# Mutating a minibinder against rubrerythrin

The target was rubrerythrin from Mahella.

Target sequence: MYADKSDLVRRIREAMEGERHDAAFYAVLIEMAPPEDKDIIKGIREDELKHYRMFSDMYTYLTGSSISVPEPEISPPKSYKDGLASAIMGETNAVEEYRIILIEAPFWYMKNWMYIIVTDEQKHADRFNMLYSRA

Starting binder: MSEEALETWERYFREMLDALEESEDVDEAFERVYALMLRLARELRSERAGEIANLFRDRFGEYRAAGFINPENLEILVHFYAEAIRRALER

Backbone model:
């Protein structure tokens, strides 16, 4: 049973908000990170910026319109390690949320990009966990 | 939207898909598809379709700079924006 189009559009908009938030949050983590961790987090943040654009294109496809999600203000975590823990939880929650979008997407080209995004989020969780274990 | 507008869109869409298959690289394919989107917008006198074609151009540039563009991802992007144009014509 396919979800209706309004649910899919809502999920895409929520994903755009999440990606916008994560890109801003990871900029804060980069500033807090020791030098050896910074490039890993920068690469993850570049993926989040790409995901935001990909969700935006899917939104335009579904609606014929575009929207812009403002960059949120970020409260810094209490410590770098606490920030990494938050990132792990956020990335693993995103895997669950984006898998729903992947399943509900009506066409192969949306499913293709959703597979890229979902697997990227799992990759990010793995990398953040590695950083967490040595922080 | 008229049946004539839909038939015109379908003709241009087939040409866009042909350009994706025939071009030697993604940059050539992009230039040919973008030109087709602009011609479609002009032929149907649709300012909205022209705006969507320009969004396609801008997004291609961002993805190209990010190293994301390959033949498959370009084809997917074309599907997204050609459909957005069709939806704009249906309103």

All structures and effects on binding were computed with a model, not measured.

## The binder's loop and helix 4

The first mutant put methionine in place of the binder's Phe68, a loop residue that rested against the target's Lys50, Met54, Trp113 and Ile116. Under this mutation, predicted binding was far worse than for the starting design, which remained the parent (the best design so far). The model could not place the mutant with confidence. Methionine is hydrophobic too, but a flexible chain probably could not stand in for a broad, rigid ring.

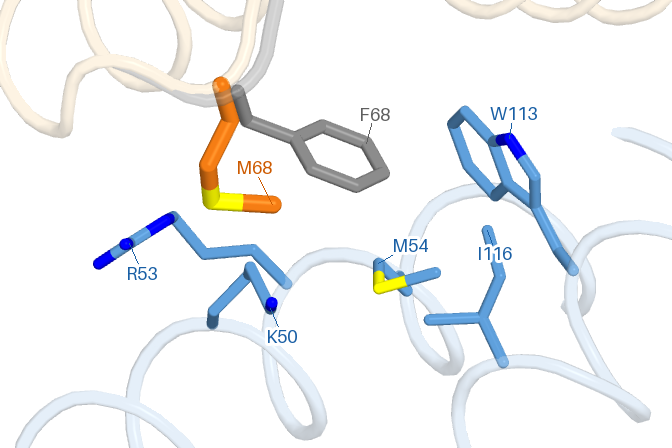
Methionine (orange) in place of Phe68 (gray), laid onto the parent's pose, with the target's Lys50, Met54, Trp113 and Ile116 in blue. Here and below, any dashes link polar atoms that lie close in one sampled model; a bond that most other predictions lack is treated as absent in the text.

Next came alanine in place of Ile76, which reached from helix 4 to the target's Trp108, Tyr109, Asn112 and Trp113. Judged against the parent, the mutant's predicted hold was looser. Alanine touched only Trp113, and the binder's Glu72 lost its hydrogen bond to the target's Asn112. A methyl group was likely too small for this aromatic patch.

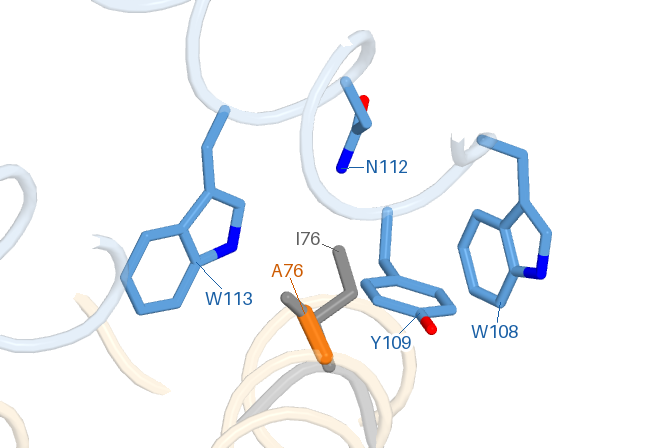
Alanine in place of Ile76, with the target's Trp108, Tyr109, Asn112 and Trp113.

One turn along, Phe80 sat among the target's Met58, Tyr61, Tyr109, Met110 and Trp113. In the predictions, tyrosine in its place appeared to compromise binding severely, and no reliable pose emerged. Tyrosine adds only a hydroxyl, but this hydrophobic pocket may have offered it neither room nor a hydrogen-bonding partner.

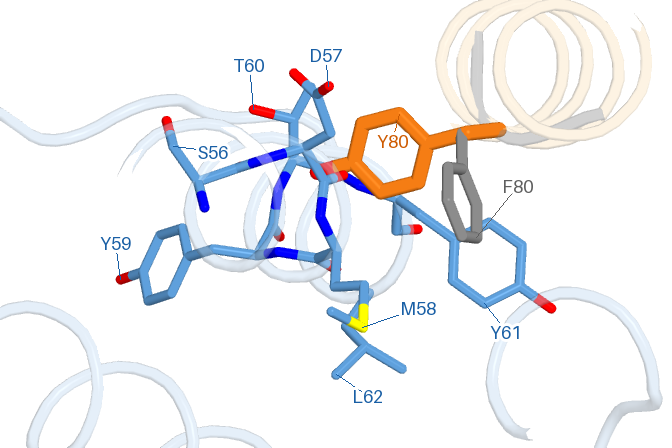
Tyrosine in place of Phe80, laid onto the parent's pose, near the target's Asp57, Met58 and Tyr61.

Further up helix 4, Ala84 lay against the target's Thr60. When leucine was introduced in its place, predicted binding declined sharply, and the docking became uncertain. The helices probably approached too closely here to admit a bulky side chain.

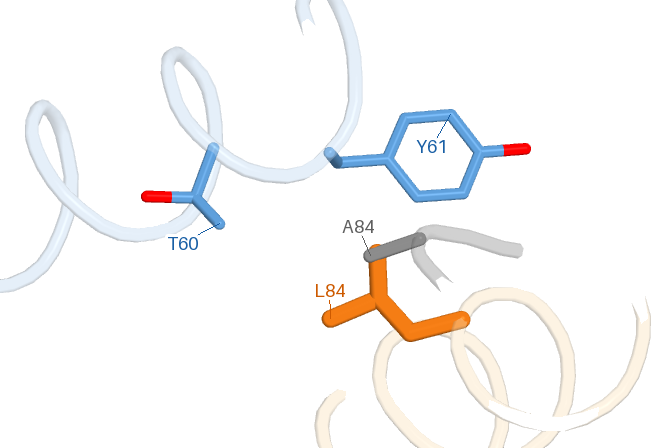
Leucine in place of Ala84, with the target's Thr60 and Tyr61.

## Around the target's Asp57

On the binder's helix 3, Arg59 lay along the target's Arg53, hydrogen-bonded to Ser56 and formed a salt bridge with Asp57. Proline in its place seemed to hurt modelled binding badly, leaving no trustworthy pose. Proline has no charge and tends to disrupt helices, so both the missing salt bridge and a strained backbone could have contributed.

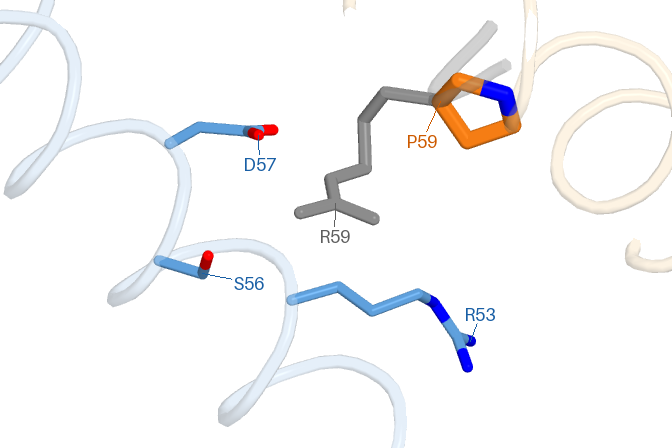
Proline in place of Arg59, laid onto the parent's pose, with the target's Arg53, Ser56 and Asp57.

The following mutant had arginine in place of Tyr81, a helix 4 residue that hydrogen-bonded to the target's Asp57 and leaned on both Asp57 and Thr60. Under this mutation, predicted binding was worse. Arginine formed a salt bridge with Asp57 but left Thr60. The binder's Arg59 also lost its hydrogen bond to Ser56, and its Tyr63 no longer packed against Asp57. The new charge pair apparently did not make up for the lost ring and unsettled neighbors.

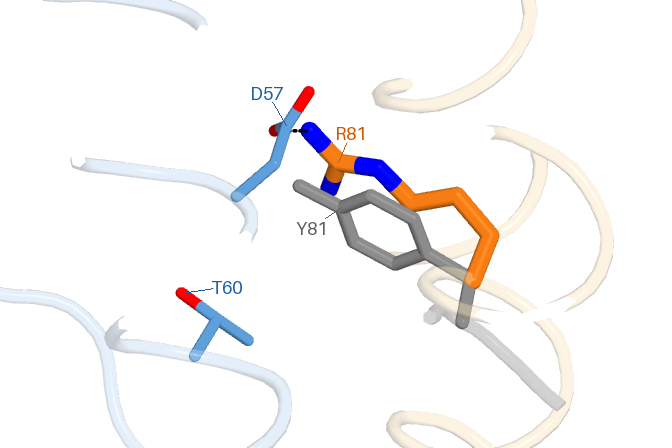
Arginine in place of Tyr81, with the target's Asp57 and Thr60.

Phenylalanine in place of the same Tyr81 kept the ring and removed the hydroxyl. Compared with the parent, the mutant's modelled grip was looser. The ring still met the target's Asp57, but the hydrogen bond and the Thr60 contact were gone. Together, these mutants suggested that the position needed both a ring and a hydrogen-bond donor.

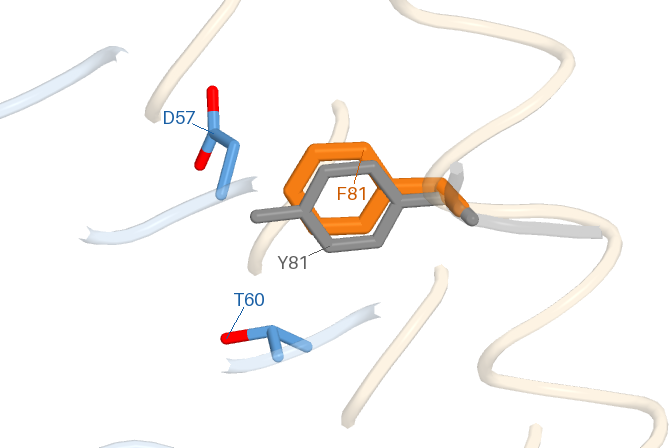
Phenylalanine in place of Tyr81, with the target's Asp57 and Thr60.

## Contacts near the target's Trp113

Early in helix 4, Asn73 hydrogen-bonded to the target's Trp113. Aspartate in its place appeared to compromise predicted binding heavily, and the model settled on no dependable pose. The two side chains are nearly the same shape, so the likely cost was a negative charge held beside a hydrophobic surface.

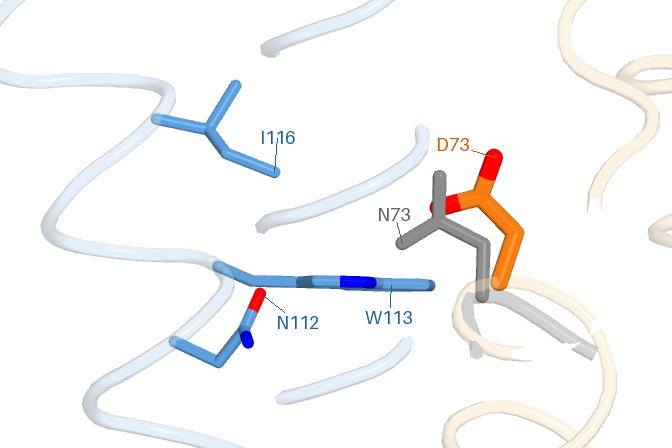
Aspartate in place of Asn73, laid onto the parent's pose, with the target's Asn112, Trp113 and Ile116.

A double mutant put leucine in place of Phe68, the loop's contact with the target's Met54 and Trp113, and aspartate in place of Glu72, the helix 4 partner of the target's Asn112. When the pair was introduced, predicted binding fell steeply, with no convincing complex. Leucine might have covered too little surface, or aspartate fallen short of Asn112; the effects could not be separated.

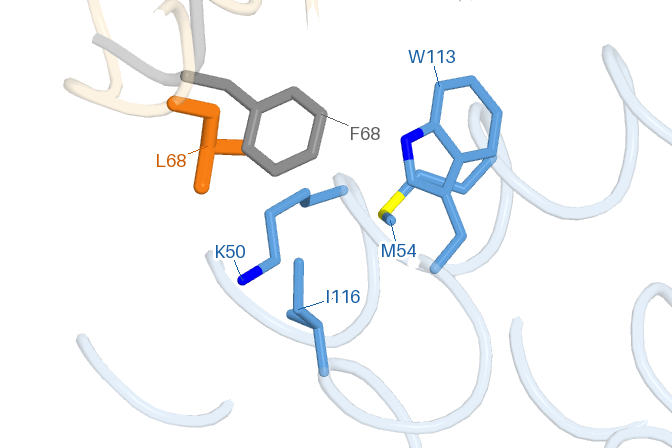
Leucine in place of Phe68, with the target's Lys50, Met54, Trp113 and Ile116.

Another pair combined asparagine in place of Arg59, the salt-bridge partner of the target's Asp57, with isoleucine in place of Leu77, which only grazed Asp57 and Trp113 from helix 4. These mutations seemed to hurt modelled binding greatly, and the pose was unresolved. Short, neutral asparagine cannot form a salt bridge, though the branched isoleucine may also have fitted poorly.

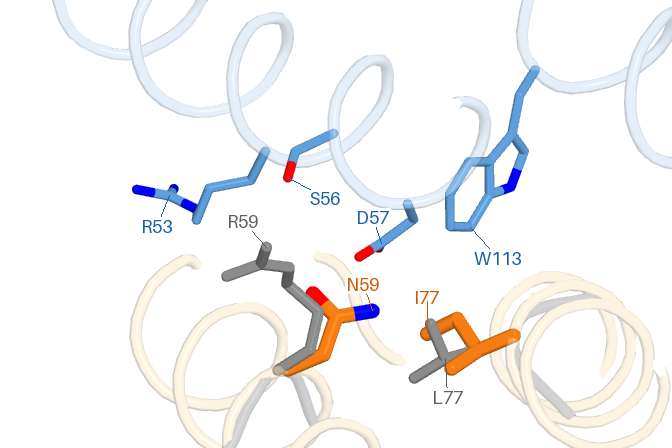
Asparagine in place of Arg59 and isoleucine in place of Leu77, laid onto the parent's pose, with the target's Arg53, Ser56, Asp57 and Trp113.

Isoleucine then went in place of Phe80, in the target's pocket of methionines and aromatic rings. Under this mutation, binding was expected to be worse. Isoleucine touched Asp57, Tyr61 and Trp113 but missed Met58, Tyr109 and Met110, and the binder's Tyr81 slipped off the target's Thr60. Taken with the tyrosine mutant, this suggested a pocket closely matched to a plain phenyl ring.

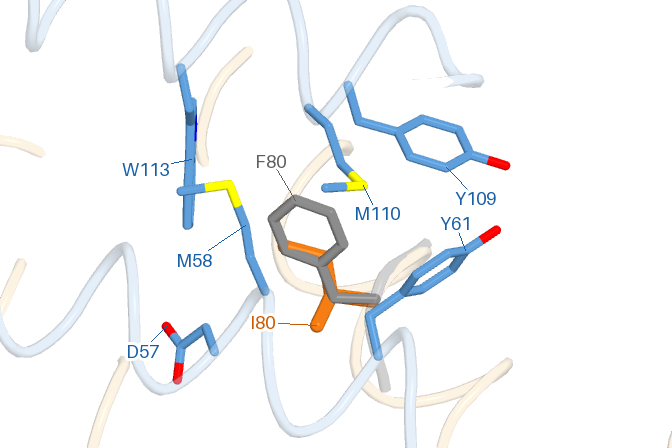
Isoleucine in place of Phe80, with the target's Asp57, Met58, Tyr61, Tyr109, Met110 and Trp113.

## The edges of the interface

Two helix 4 mutations came together: lysine in place of Glu75, which brushed the target's Trp108, and glutamine in place of Arg87. That arginine hydrogen-bonded to the backbone of the target's Tyr61 and rested on Leu62, close to the like-charged Lys5. Judged against the parent, the mutant's predicted hold was looser. Lys75 found no lasting partner, while Gln87 kept the hydrogen bond but lost Leu62. Any relief of charge repulsion was apparently outweighed, though neither mutation could be singled out.

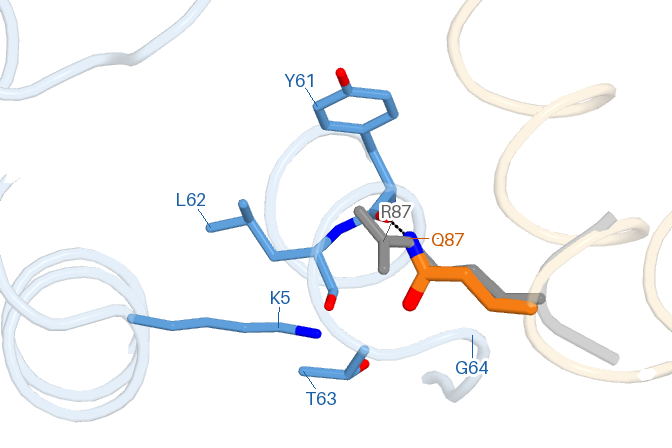
Glutamine in place of Arg87, with the target's Lys5, Tyr61, Leu62, Thr63 and Gly64.

In the binder's loop, Ile69 made no persistent contact with the target. Methionine in its place appeared to boost predicted binding, and this mutant became the parent. Methionine had no lasting contact either, so the contacts did not explain the gain. It may have influenced how the loop presented the neighboring Phe68.

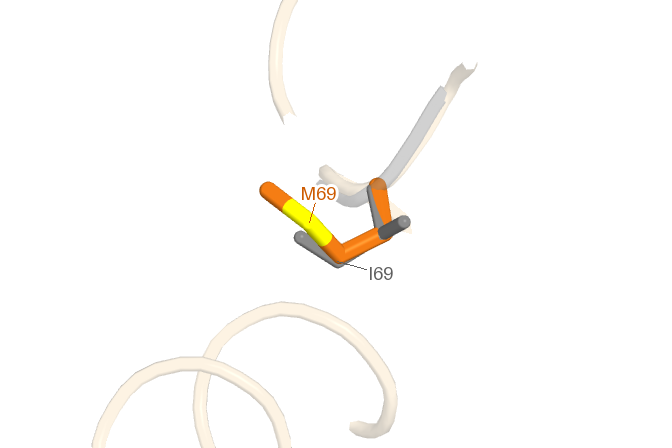
Methionine in place of Ile69, with no target residue close enough to draw.

On helix 3, Ile52 just skimmed the target's Gly64. When leucine was introduced in its place, predicted binding improved greatly, and the mutation was carried forward alongside Met69. Leucine lightly touched Thr60 as well as Gly64, while the binder's Arg91 lost a hydrogen bond to the target's Ser65. These small shifts hardly accounted for so large a gain. Leucine suits helices better than isoleucine and may have helped the binder's own packing.

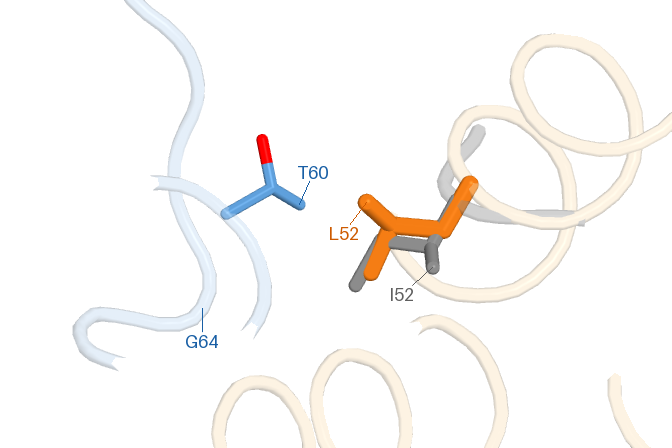
Leucine in place of Ile52, with the target's Thr60 and Gly64.

Back on helix 4, isoleucine went in place of Glu83, which lay against the target's Tyr61, and glycine in place of Ala84, which met Thr60. The pair seemed to help modelled binding, and both mutations joined the parent. Ile83 reached Tyr109 as well as Tyr61, while Gly84 only grazed the target.

Elsewhere, the binder's Asn73, Glu75 and Leu77 gained packing against the target's Trp113, Trp108 and Asp57, respectively, though its Tyr63 lost packing against Asp57 and its Arg87 against Gly64. A hydrophobic side chain plausibly suited the tyrosines, and glycine may have let the helix settle closer, but neither mutation was tested alone.

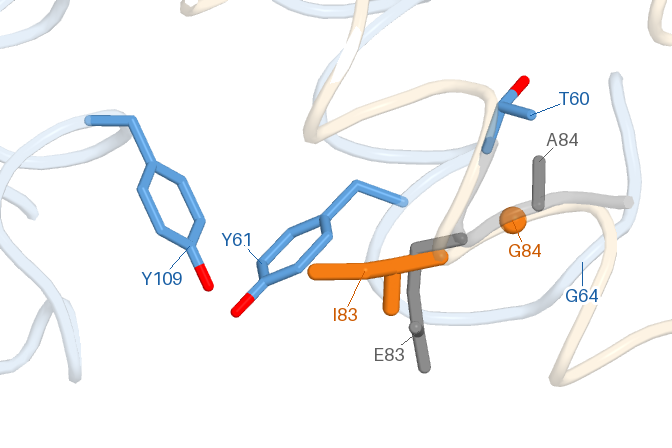
Isoleucine in place of Glu83 and glycine in place of Ala84, with the target's Thr60, Tyr61, Gly64 and Tyr109.

## The target's hydrophobic surface

The next mutant had leucine in place of Phe68, still against the target's Lys50, Met54, Trp113 and Ile116, and phenylalanine in place of Ile83, which touched Tyr61 and Tyr109. Under these mutations, predicted binding was far worse. Leu68 retained only Lys50, and Phe83 only Tyr61. The binder's Leu77 lost the target's Asp57 and Trp113, although its Arg48 picked up Gly64 and Ser65 and its Tyr63 regained packing against Asp57. The binder may have tilted away from the hydrophobic surface, and either mutation could have contributed.

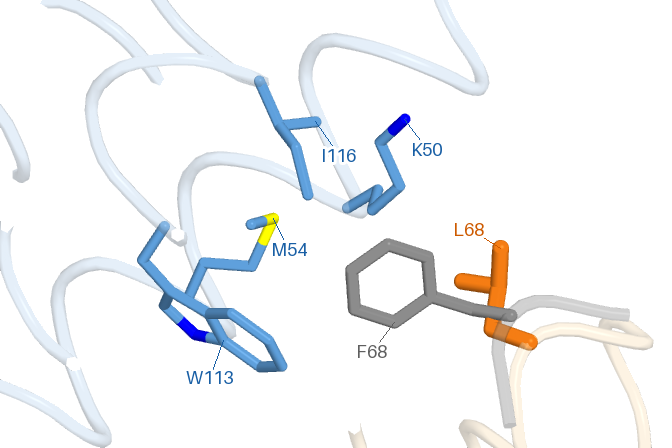
Leucine in place of Phe68, with the target's Lys50, Met54, Trp113 and Ile116.

Glycine in place of Phe68 removed the side chain from that same patch altogether. Relative to the parent, the mutant's computed hold was much looser, and its position on the target was uncertain. As with methionine, losing the ring was the likely cause, perhaps compounded by a floppier loop.

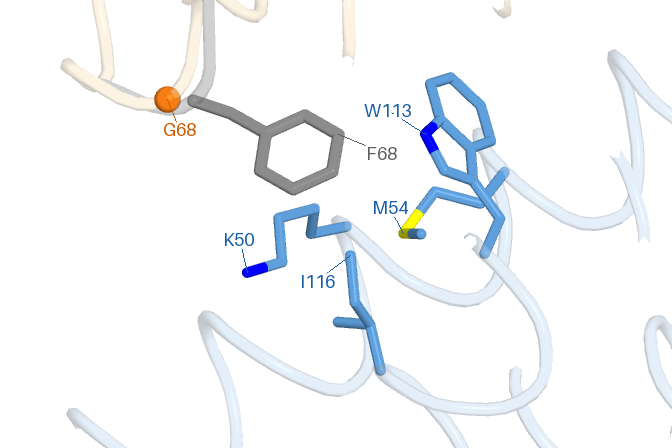
Glycine in place of Phe68, laid onto the parent's pose, with the target's Lys50, Met54, Trp113 and Ile116.

Ile76 nestled among the target's Trp108, Tyr109, Asn112 and Trp113. Tyrosine in its place appeared to compromise predicted binding drastically, yielding no credible pose. Where alanine had seemed too small, tyrosine was probably too large.

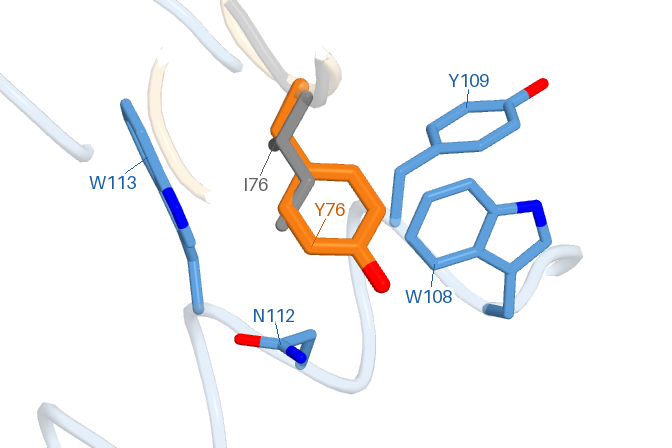
Tyrosine in place of Ile76, laid onto the parent's pose, with the target's Trp108, Tyr109, Asn112 and Trp113.

## What this target wants

The best design carried leucine in place of Ile52, methionine in place of Ile69, isoleucine in place of Glu83 and glycine in place of Ala84. It had a confidently modelled interface and was predicted to bind far better than the starting design.

Final binder: MSEEALETWERYFREMLDALEESEDVDEAFERVYALMLRLARELRSERAGELANLFRDRFGEYRAAGFMNPENLEILVHFYAIGIRRALER

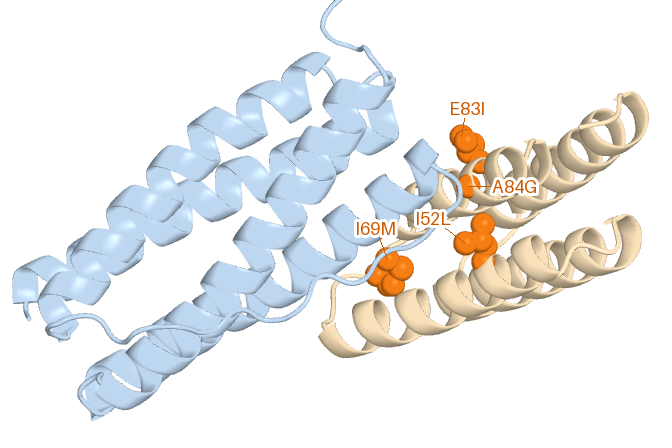
The final complex, with the target in pale blue, the binder in pale orange and the mutated side chains as orange spheres.

The predictions favored closely fitted hydrophobic side chains around the target's Trp113: phenylalanine at binder positions 68 and 80, and isoleucine at 76, with neutral Asn73 supplying a hydrogen bond. At the target's Asp57, they favored a salt bridge from the binder's Arg59 and a ring with a hydroxyl from Tyr81. The binder's Tyr63 also hydrogen-bonded to Asp57, and its Glu62 paired with the target's Arg53, but neither was mutated.

The predicted gains came at the edges, from leucine at 52, methionine at 69, and isoleucine at 83 together with glycine at 84. The predictions argued against giving up the ring at 68, adding a hydroxyl or a smaller side chain at 80, shrinking or enlarging 76, placing a negative charge at 73, putting proline at 59, and adding bulk at 84.